# Fitting a helical minibinder to an archaeal eRF1 domain

The surface this binder covered is a patch of aliphatic and aromatic side chains, spread over strands, a helical stretch and loops, with glutamates among them. It belongs to an eRF1 domain-containing protein from a Hadesarchaea archaeon.

Target sequence: MEELVAGRGLATYGEREIRHSLELGAVELLLISEGIRKNRVTAKCQACGHELRETIEDVEKFKKQLPARECPSCGETRLSLVESKDVVQELLELADQFGAGAEFISTETEEGKQLLLAFKGLAALLRFRPAA

The starting minibinder, 89 residues long: NSQEEFIELYLIFLIEVVLLLKNGRVVSARAVRTGPGAPGKFRRVFRRELRALERIRRRHRGRRNSKEYRREVRAVFRDFFRALARIAQ

Modelled complex:
Amino acid sequence: MEELVAGRGLATYGEREIRHSLELGAVELLLISEGIRKNRVTAKCQACGHELRETIEDVEKFKKQLPARECPSCGETRLSLVESKDVVQELLELADQFGAGAEFISTETEEGKQLLLAFKGLAALLRFRPAA
Amino acid sequence: NSQEEFIELYLIFLIEVVLLLKNGRVVSARAVRTGPGAPGKFRRVFRRELRALERIRRRHRGRRNSKEYRREVRAVFRDFFRALARIAQ
Repeated sequence: MEELVAGRGLATYGEREIRHSLELGAVELLLISEGIRKNRVTAKCQACGHELRETIEDVEKFKKQLPARECPSCGETRLSLVESKDVVQELLELADQFGAGAEFISTETEEGKQLLLAFKGLAALLRFRPAA
Repeated sequence: NSQEEFIELYLIFLIEVVLLLKNGRVVSARAVRTGPGAPGKFRRVFRRELRALERIRRRHRGRRNSKEYRREVRAVFRDFFRALARIAQ
């Protein structure tokens, strides 16, 4: 096993910041807690065209609740699901596209649990800090 | 912003330990240089724990993926988080 020299003092967390950093090629390594469930869903009101976007864990529960849910724009109960994207899969695709590595982290250890609990299961080591 | 720097240093240390424990790889961590305004107490704790990890690595030269090695590394990690919690209060 070859030793790695840790020369980086740069890291970030949060889905939005990680996506931004991935797209700029700033991510060296993406860390993802095992078992994390994040889905970005888009529903559209069939009456007025308003789009509702949310990030949720359970797509089937969201779908079951949608027929009774009022559109926040017009009040009608005409929302229908038009898109569902697995956020973890999306981030992995960006990592592959922009040359970042990825590691899945077990939550069986106290340390792995801290990644899930304190950083919502997503973190990244950076090659450089992206411009603000 | 010293709070953001504190969180980033905590995250860096967590990532280093998680990767060390997951892959059995030995990470040669060097001193992390904090930016202007970082609390001196945090840097002192961080450097102390890194030195402890280096001593553990030397004691286990050639056997850095053993059960004993992982137990010792985990103890340093636990001490680190306890120290950080006292500084953050």

The binder's first helix made the initial contacts. Its Ile7, Tyr10, Leu11 and Leu14 gathered around target Phe119. Farther along, Ile15, Val18 and Leu19 lay against the target's strands, and Lys22 formed a salt bridge with target Glu103.

Each trial mutated the best design so far, called the baseline. All structures, and every gain, loss or tie, were computed rather than measured.

## The first helix and its surroundings

In trial 1, the Tyr10→Phe + Leu11→Pro + Phe77→Leu form was predicted to perform far worse than the baseline. It could not be placed reliably on the target. Phenylalanine lacks the hydroxyl with which Tyr10 hydrogen-bonded to target Gln114, and proline probably disrupted the helix where Leu11 met target Tyr13 and Phe119. Phe77, in the fourth helix, had made no lasting contact.

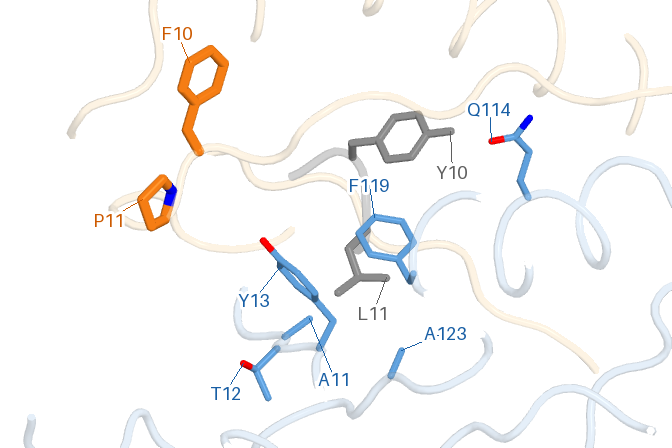
Leu11→Pro and Tyr10→Phe laid onto the earlier pose near target Tyr13, Gln114 and Phe119, with old side chains gray, new ones orange and target residues blue. Throughout, dashed lines are the polar contacts of just the one model drawn; only those that persist from model to model count as bonds in the text.

Once Leu11→Tyr + Leu21→Phe + Asn23→Asp was introduced in trial 2, the modelled interaction weakened sharply, leaving no dependable pose. Tyrosine may have been too large for Leu11's site, and aspartate would have brought a negative charge near target Glu103. Leu21 had rested on target Glu111, so any of the three could have contributed.

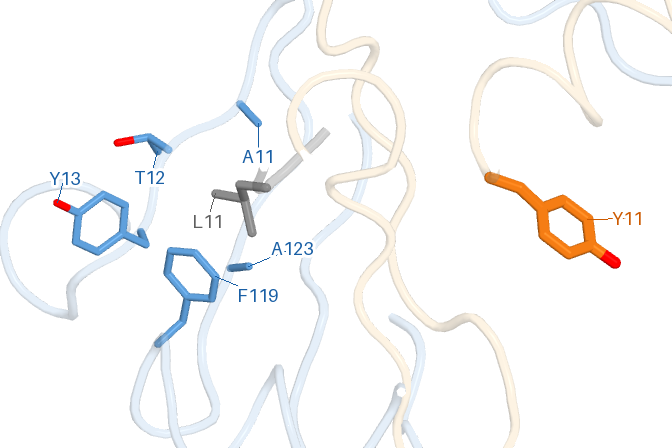
Leu11→Tyr laid onto the earlier pose among target Ala11, Thr12, Tyr13, Phe119 and Ala123.

With Ile7→Tyr + Leu21→Ala present in trial 3, the binder's predicted hold loosened, and its placement became uncertain. A ring may have crowded target Tyr13 and Phe119, where Ile7 had packed, while alanine offered less to set against target Glu111.

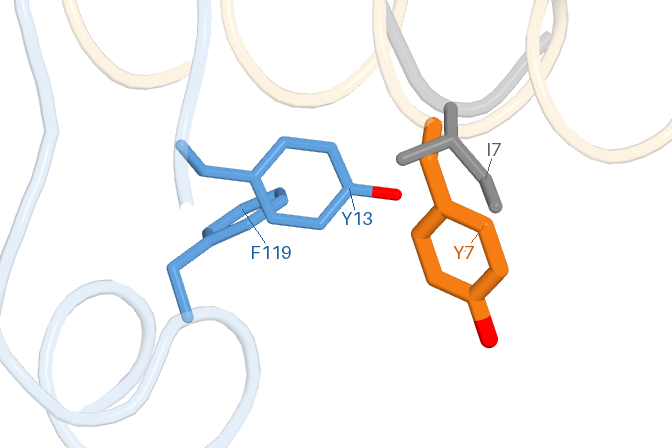
Ile7→Tyr beside target Tyr13 and Phe119.

Trial 4's binder, carrying Glu8→Phe + Ile15→Tyr + Phe77→His, fell far short of the baseline in computed binding. No clear pose emerged. Phenylalanine could not reproduce Glu8's salt bridge to target Arg129, and tyrosine may have fitted poorly where Ile15 touched target Leu31 and Leu125.

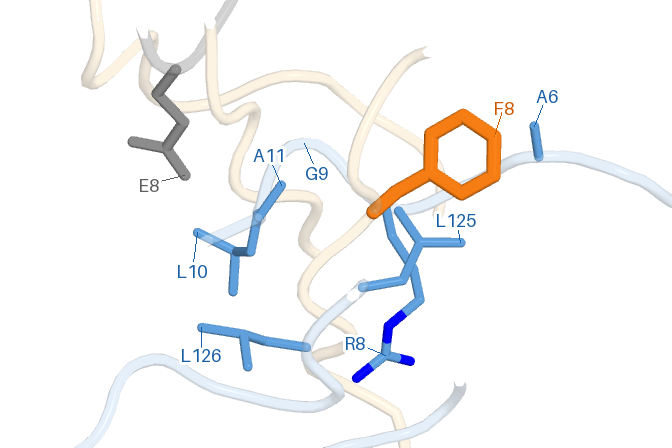
Glu8→Phe laid onto the earlier pose near target Gly9, Leu10, Ala11 and Leu125.

For Glu8→Gln + Asn23→His + Arg33→Ala in trial 5, the predicted verdict was favorable, and this became the baseline. Gln8 gave up the salt bridge but kept a hydrogen bond to the backbone of target Ala11. His23 hydrogen-bonded to target Glu103, which Asn23 had only grazed. Position 33, in the second helix, had no steady contact before or after.

The binder also shifted. Among other changes, its Val32 reached target Gly9 and its Arg74 reached target Thr109, while Lys22 lost its salt bridge. The histidine's bond plausibly helped, but no single mutation could take the credit.

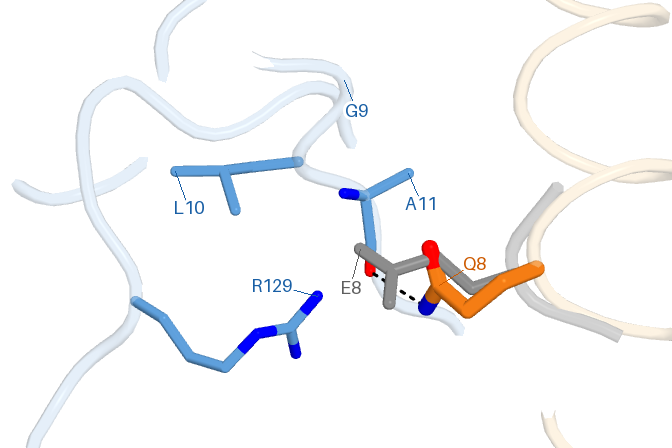
Glu8→Gln near target Gly9, Leu10, Ala11 and Arg129.

## Along the strands and around the second helix

When trial 6 introduced Ile15→Val + Arg25→Asn, predicted binding stayed about the same, and the baseline was kept. The smaller Val15 still touched target Leu31 but no longer Leu125. Asn25, in a binder loop, found target Glu2 where arginine had had no regular partner. Gains and losses may have cancelled.

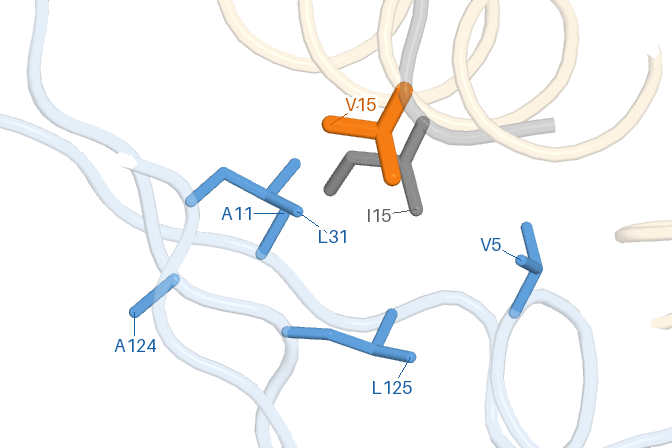
Ile15→Val among target Val5, Leu31 and Leu125.

In trial 7, the Leu21→Tyr + Ala31→Ile form performed worse than the baseline in the prediction. Both original residues had only brushed the target, Leu21 at Glu111 and the second helix's Ala31 at Gly7 and Arg8. Larger side chains may not have had room, though the pose was too uncertain to tell.

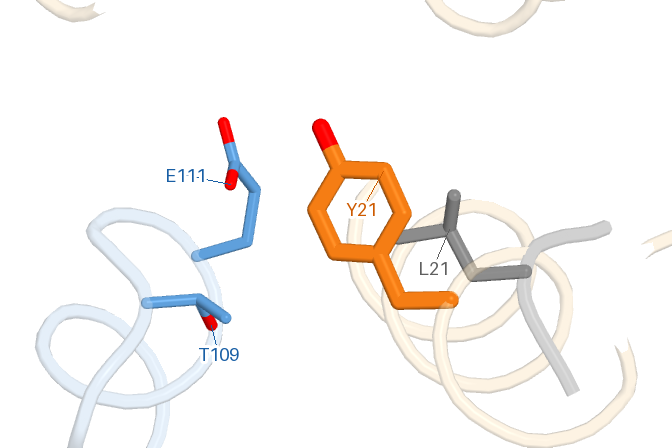
Leu21→Tyr near target Thr109 and Glu111.

After Thr34→Ala in trial 8, the computed interaction persisted essentially unaltered. Neither side chain engaged the target steadily from this second-helix position, which probably explains the tie. The mutation was not carried forward.

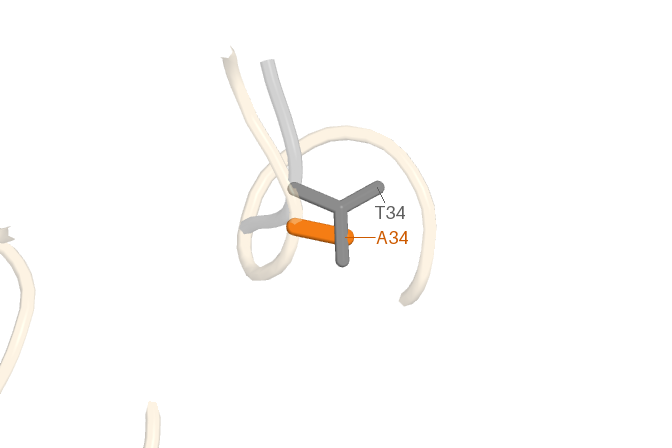
Thr34→Ala, with no target residue close enough to draw.

## Hydrophobic packing from the first and fourth helices

With Leu11→Met in trial 9, the binder's modelled grip slackened. Methionine touched the same target residues as leucine (Ala11, Thr12, Tyr13 and Phe119), so the contacts did not explain the loss. A more flexible side chain may cost more to hold still.

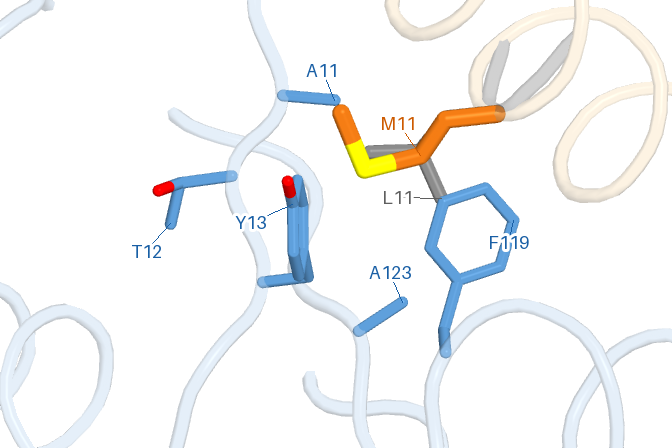
Leu11→Met among target Ala11, Thr12, Tyr13 and Phe119.

The binder carrying Leu14→Ile, in trial 10, was predicted to underperform the baseline. Leu14 had packed against target Glu111, Leu115 and Phe119, whereas Ile14 met Gln114 and Phe119. Binder Lys22 also lost its hydrogen bond to the backbone of target Phe104. Leucine and isoleucine are the same size, so branching closer to the backbone probably spoiled the fit.

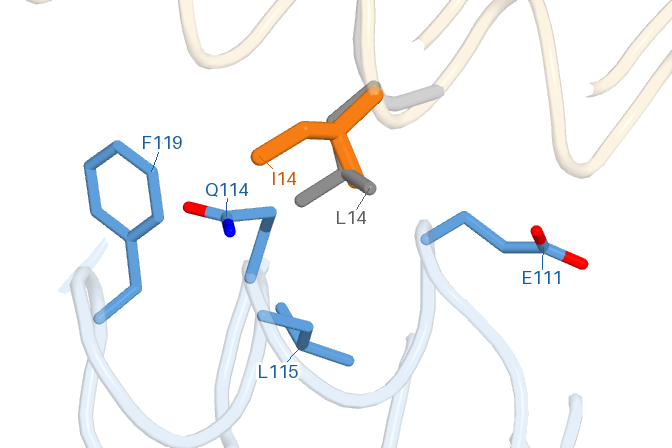
Leu14→Ile beside target Glu111, Gln114, Leu115 and Phe119.

For Phe77→Val in trial 11, the computed verdict was strongly unfavorable. In this baseline, Phe77 lay against target Glu110, Glu111 and Gln114; with valine, the binder had no reliable position. Short, β-branched valine may have failed to reach the target or unsettled the fourth helix.

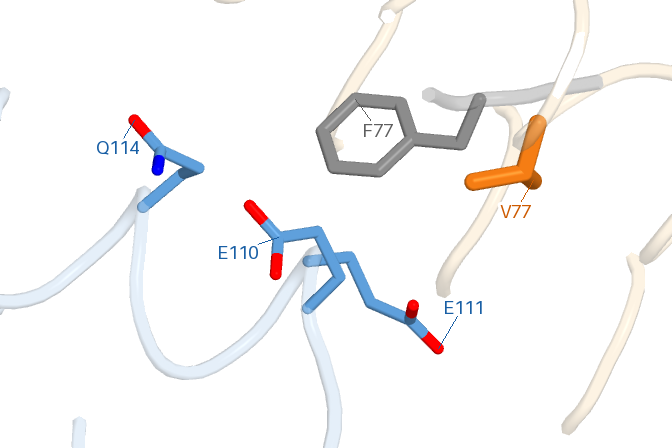
Phe77→Val near target Glu110, Glu111 and Gln114.

## The target's strands and glycine-rich loop

When Ile12→Phe + Leu19→Arg + Ser28→Thr went in for trial 12, predicted binding weakened greatly, and no trustworthy pose remained. Ile12 had fitted against target Gly9 and Ala11, where a ring may have been too bulky. Arginine added charge near target Leu29, and threonine may have disturbed the backbone hydrogen bond between binder Ser28 and target Gly7.

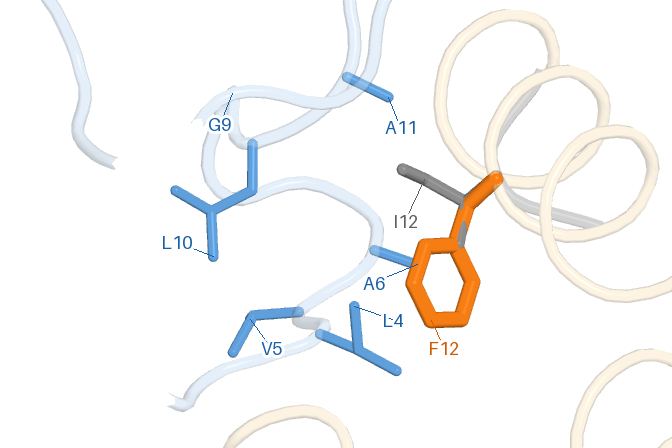
Ile12→Phe near target Val5, Gly9, Leu10 and Ala11.

In trial 13, the Val18→Ile form was predicted to bind better than the baseline, and replaced it. Ile18 kept valine's contacts with target Ile105 and Glu111 and also reached Leu31, suggesting that the extra carbon filled spare room. Nearby, binder Leu19 settled on target Leu29 and Lys22 regained its salt bridge to target Glu103, although some fourth-helix packing was lost.

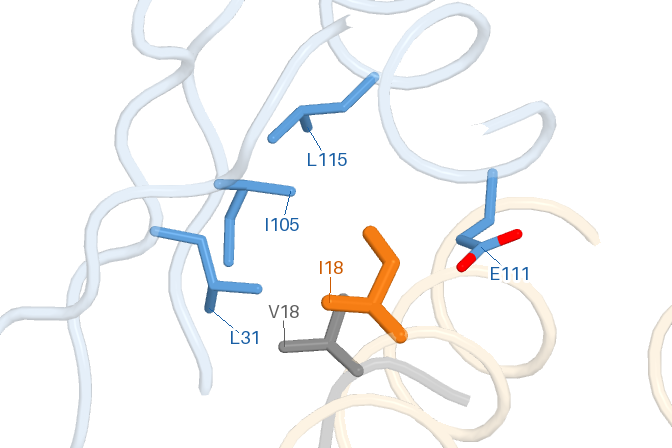
Val18→Ile among target Leu31, Ile105, Glu111 and Leu115.

Once trial 14 introduced Leu21→Ala + Ser28→Gly + Arg78→Lys, the modelled interaction remained much as it was, so none was kept. Ala21 scarcely reached target Glu111, Gly28 skimmed the target's loop much as serine had, and Lys78 lost arginine's salt bridge to target Glu110. A new backbone hydrogen bond between binder Val27 and target Gly9 may have helped compensate. The tolerance for Ala21 hinted that Tyr7 had been the trouble in trial 3.

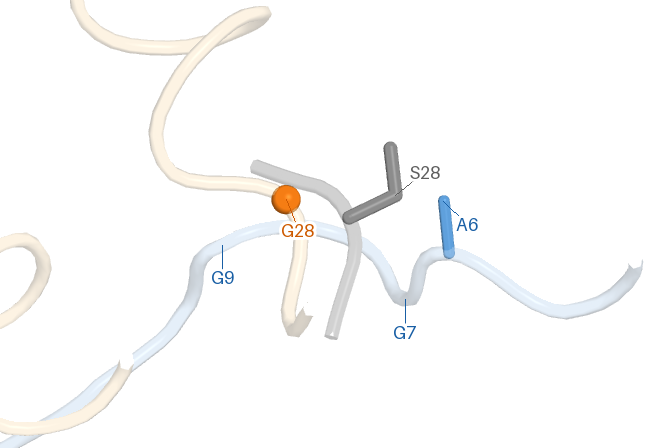
Ser28→Gly beside target Ala6, Gly7 and Gly9.

With Lys22→Arg in trial 15, the predicted hold was about the same, and lysine stayed. Arginine preserved both the salt bridge to target Glu103 and the bond to the backbone of target Phe104, so either positive side chain seemed to serve. It also touched target Ile105, while binder Ile18 lost contact with target Leu31.

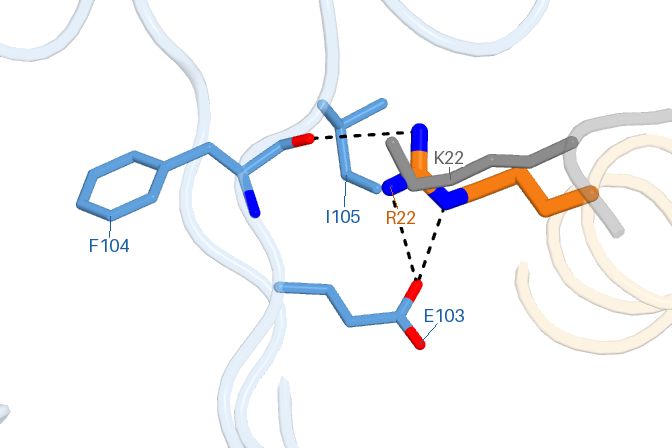
Lys22→Arg beside target Glu103, Phe104 and Ile105.

## Around target Tyr13 and Glu111

Trial 16's binder, carrying Gln8→Arg + Val17→Glu + Val27→Tyr, lagged far behind the baseline in predicted binding. Its pose was unresolved, but like charges may have repelled: Gln8 had been near target Arg129, and Val17 had leaned on target Glu111. Val27, in the binder's loop, had had no consistent contact.

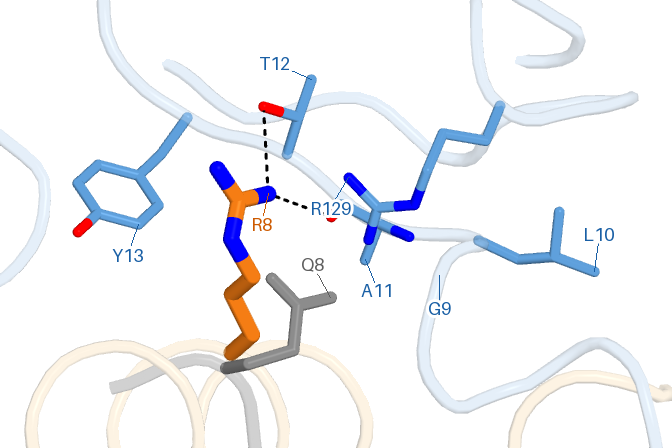
Gln8→Arg near target Ala11, Tyr13 and Arg129.

For Ile7→Leu + Phe77→Leu in trial 17, the computed verdict was strongly favorable, and both were kept. Leu7 packed against target Tyr13 and Phe119, as isoleucine had. Leu77 met target Glu111 where phenylalanine had met Gln114, and binder Ile18 no longer touched target Leu31.

These modest changes did not explain so large a gain. Leucine's preference for helices may have helped at either site. Leu77 had also appeared in trial 1, where its companions, especially proline, now looked the likelier cause of the loss.

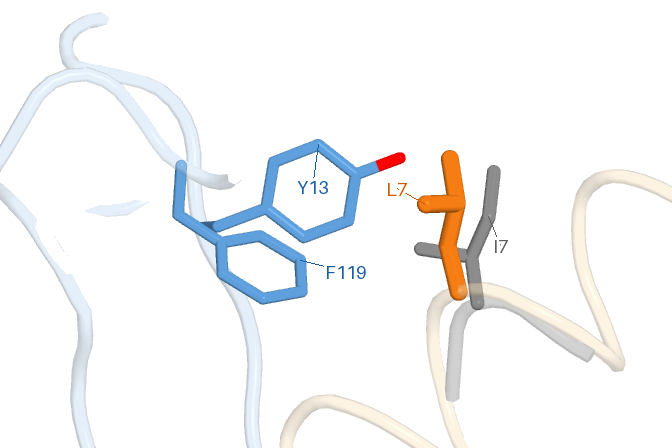
Ile7→Leu beside target Tyr13 and Phe119.

## The whole interface

The best design was that of trial 17, predicted to bind far better than the start and with a confidently modelled interface. It carried Ile7→Leu + Glu8→Gln + Val18→Ile + Asn23→His + Arg33→Ala + Phe77→Leu.

Final sequence: NSQEEFLQLYLIFLIEVILLLKHGRVVSARAVATGPGAPGKFRRVFRRELRALERIRRRHRGRRNSKEYRREVRAVLRDFFRALARIAQ

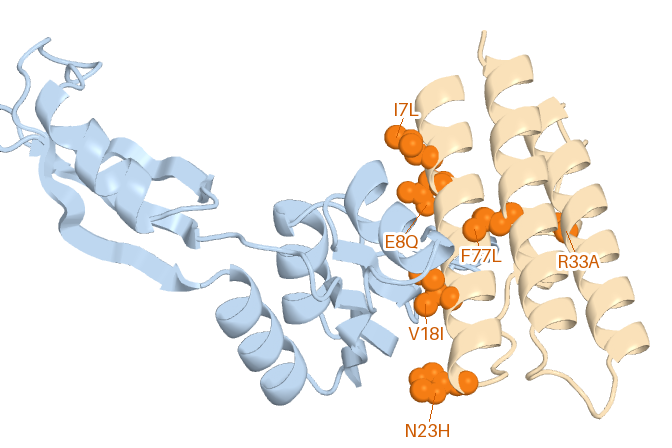
The final complex, with the target pale blue, the binder pale orange and side chains that differ from the start as orange spheres.

The predictions favored a first helix with a closely fitted aliphatic face. Binder leucines at 7, 11 and 14 surrounded target Phe119, joined by Tyr10, which hydrogen-bonded to target Gln114. Ile15, Ile18 and Leu19 covered the target's strands. Single mutations gave the clearest evidence, favoring leucine over methionine at 11, leucine over isoleucine at 14, and isoleucine over valine at 18.

Around that face, the favored design complemented the target's glutamates. A positive side chain at binder position 22 and histidine at 23 met Glu103, Arg25 paired with Glu28, and the fourth helix set Arg74, Leu77 and Arg78 against the Glu110–Glu111 pair.

The predictions argued strongly against valine at binder position 77. Less certainly, because these mutations came in groups, they disfavored proline in the first helix, aromatic rings at 7, 8, 11, 12, 15 and 21, arginine at 19, and charges placed beside like charges on the target.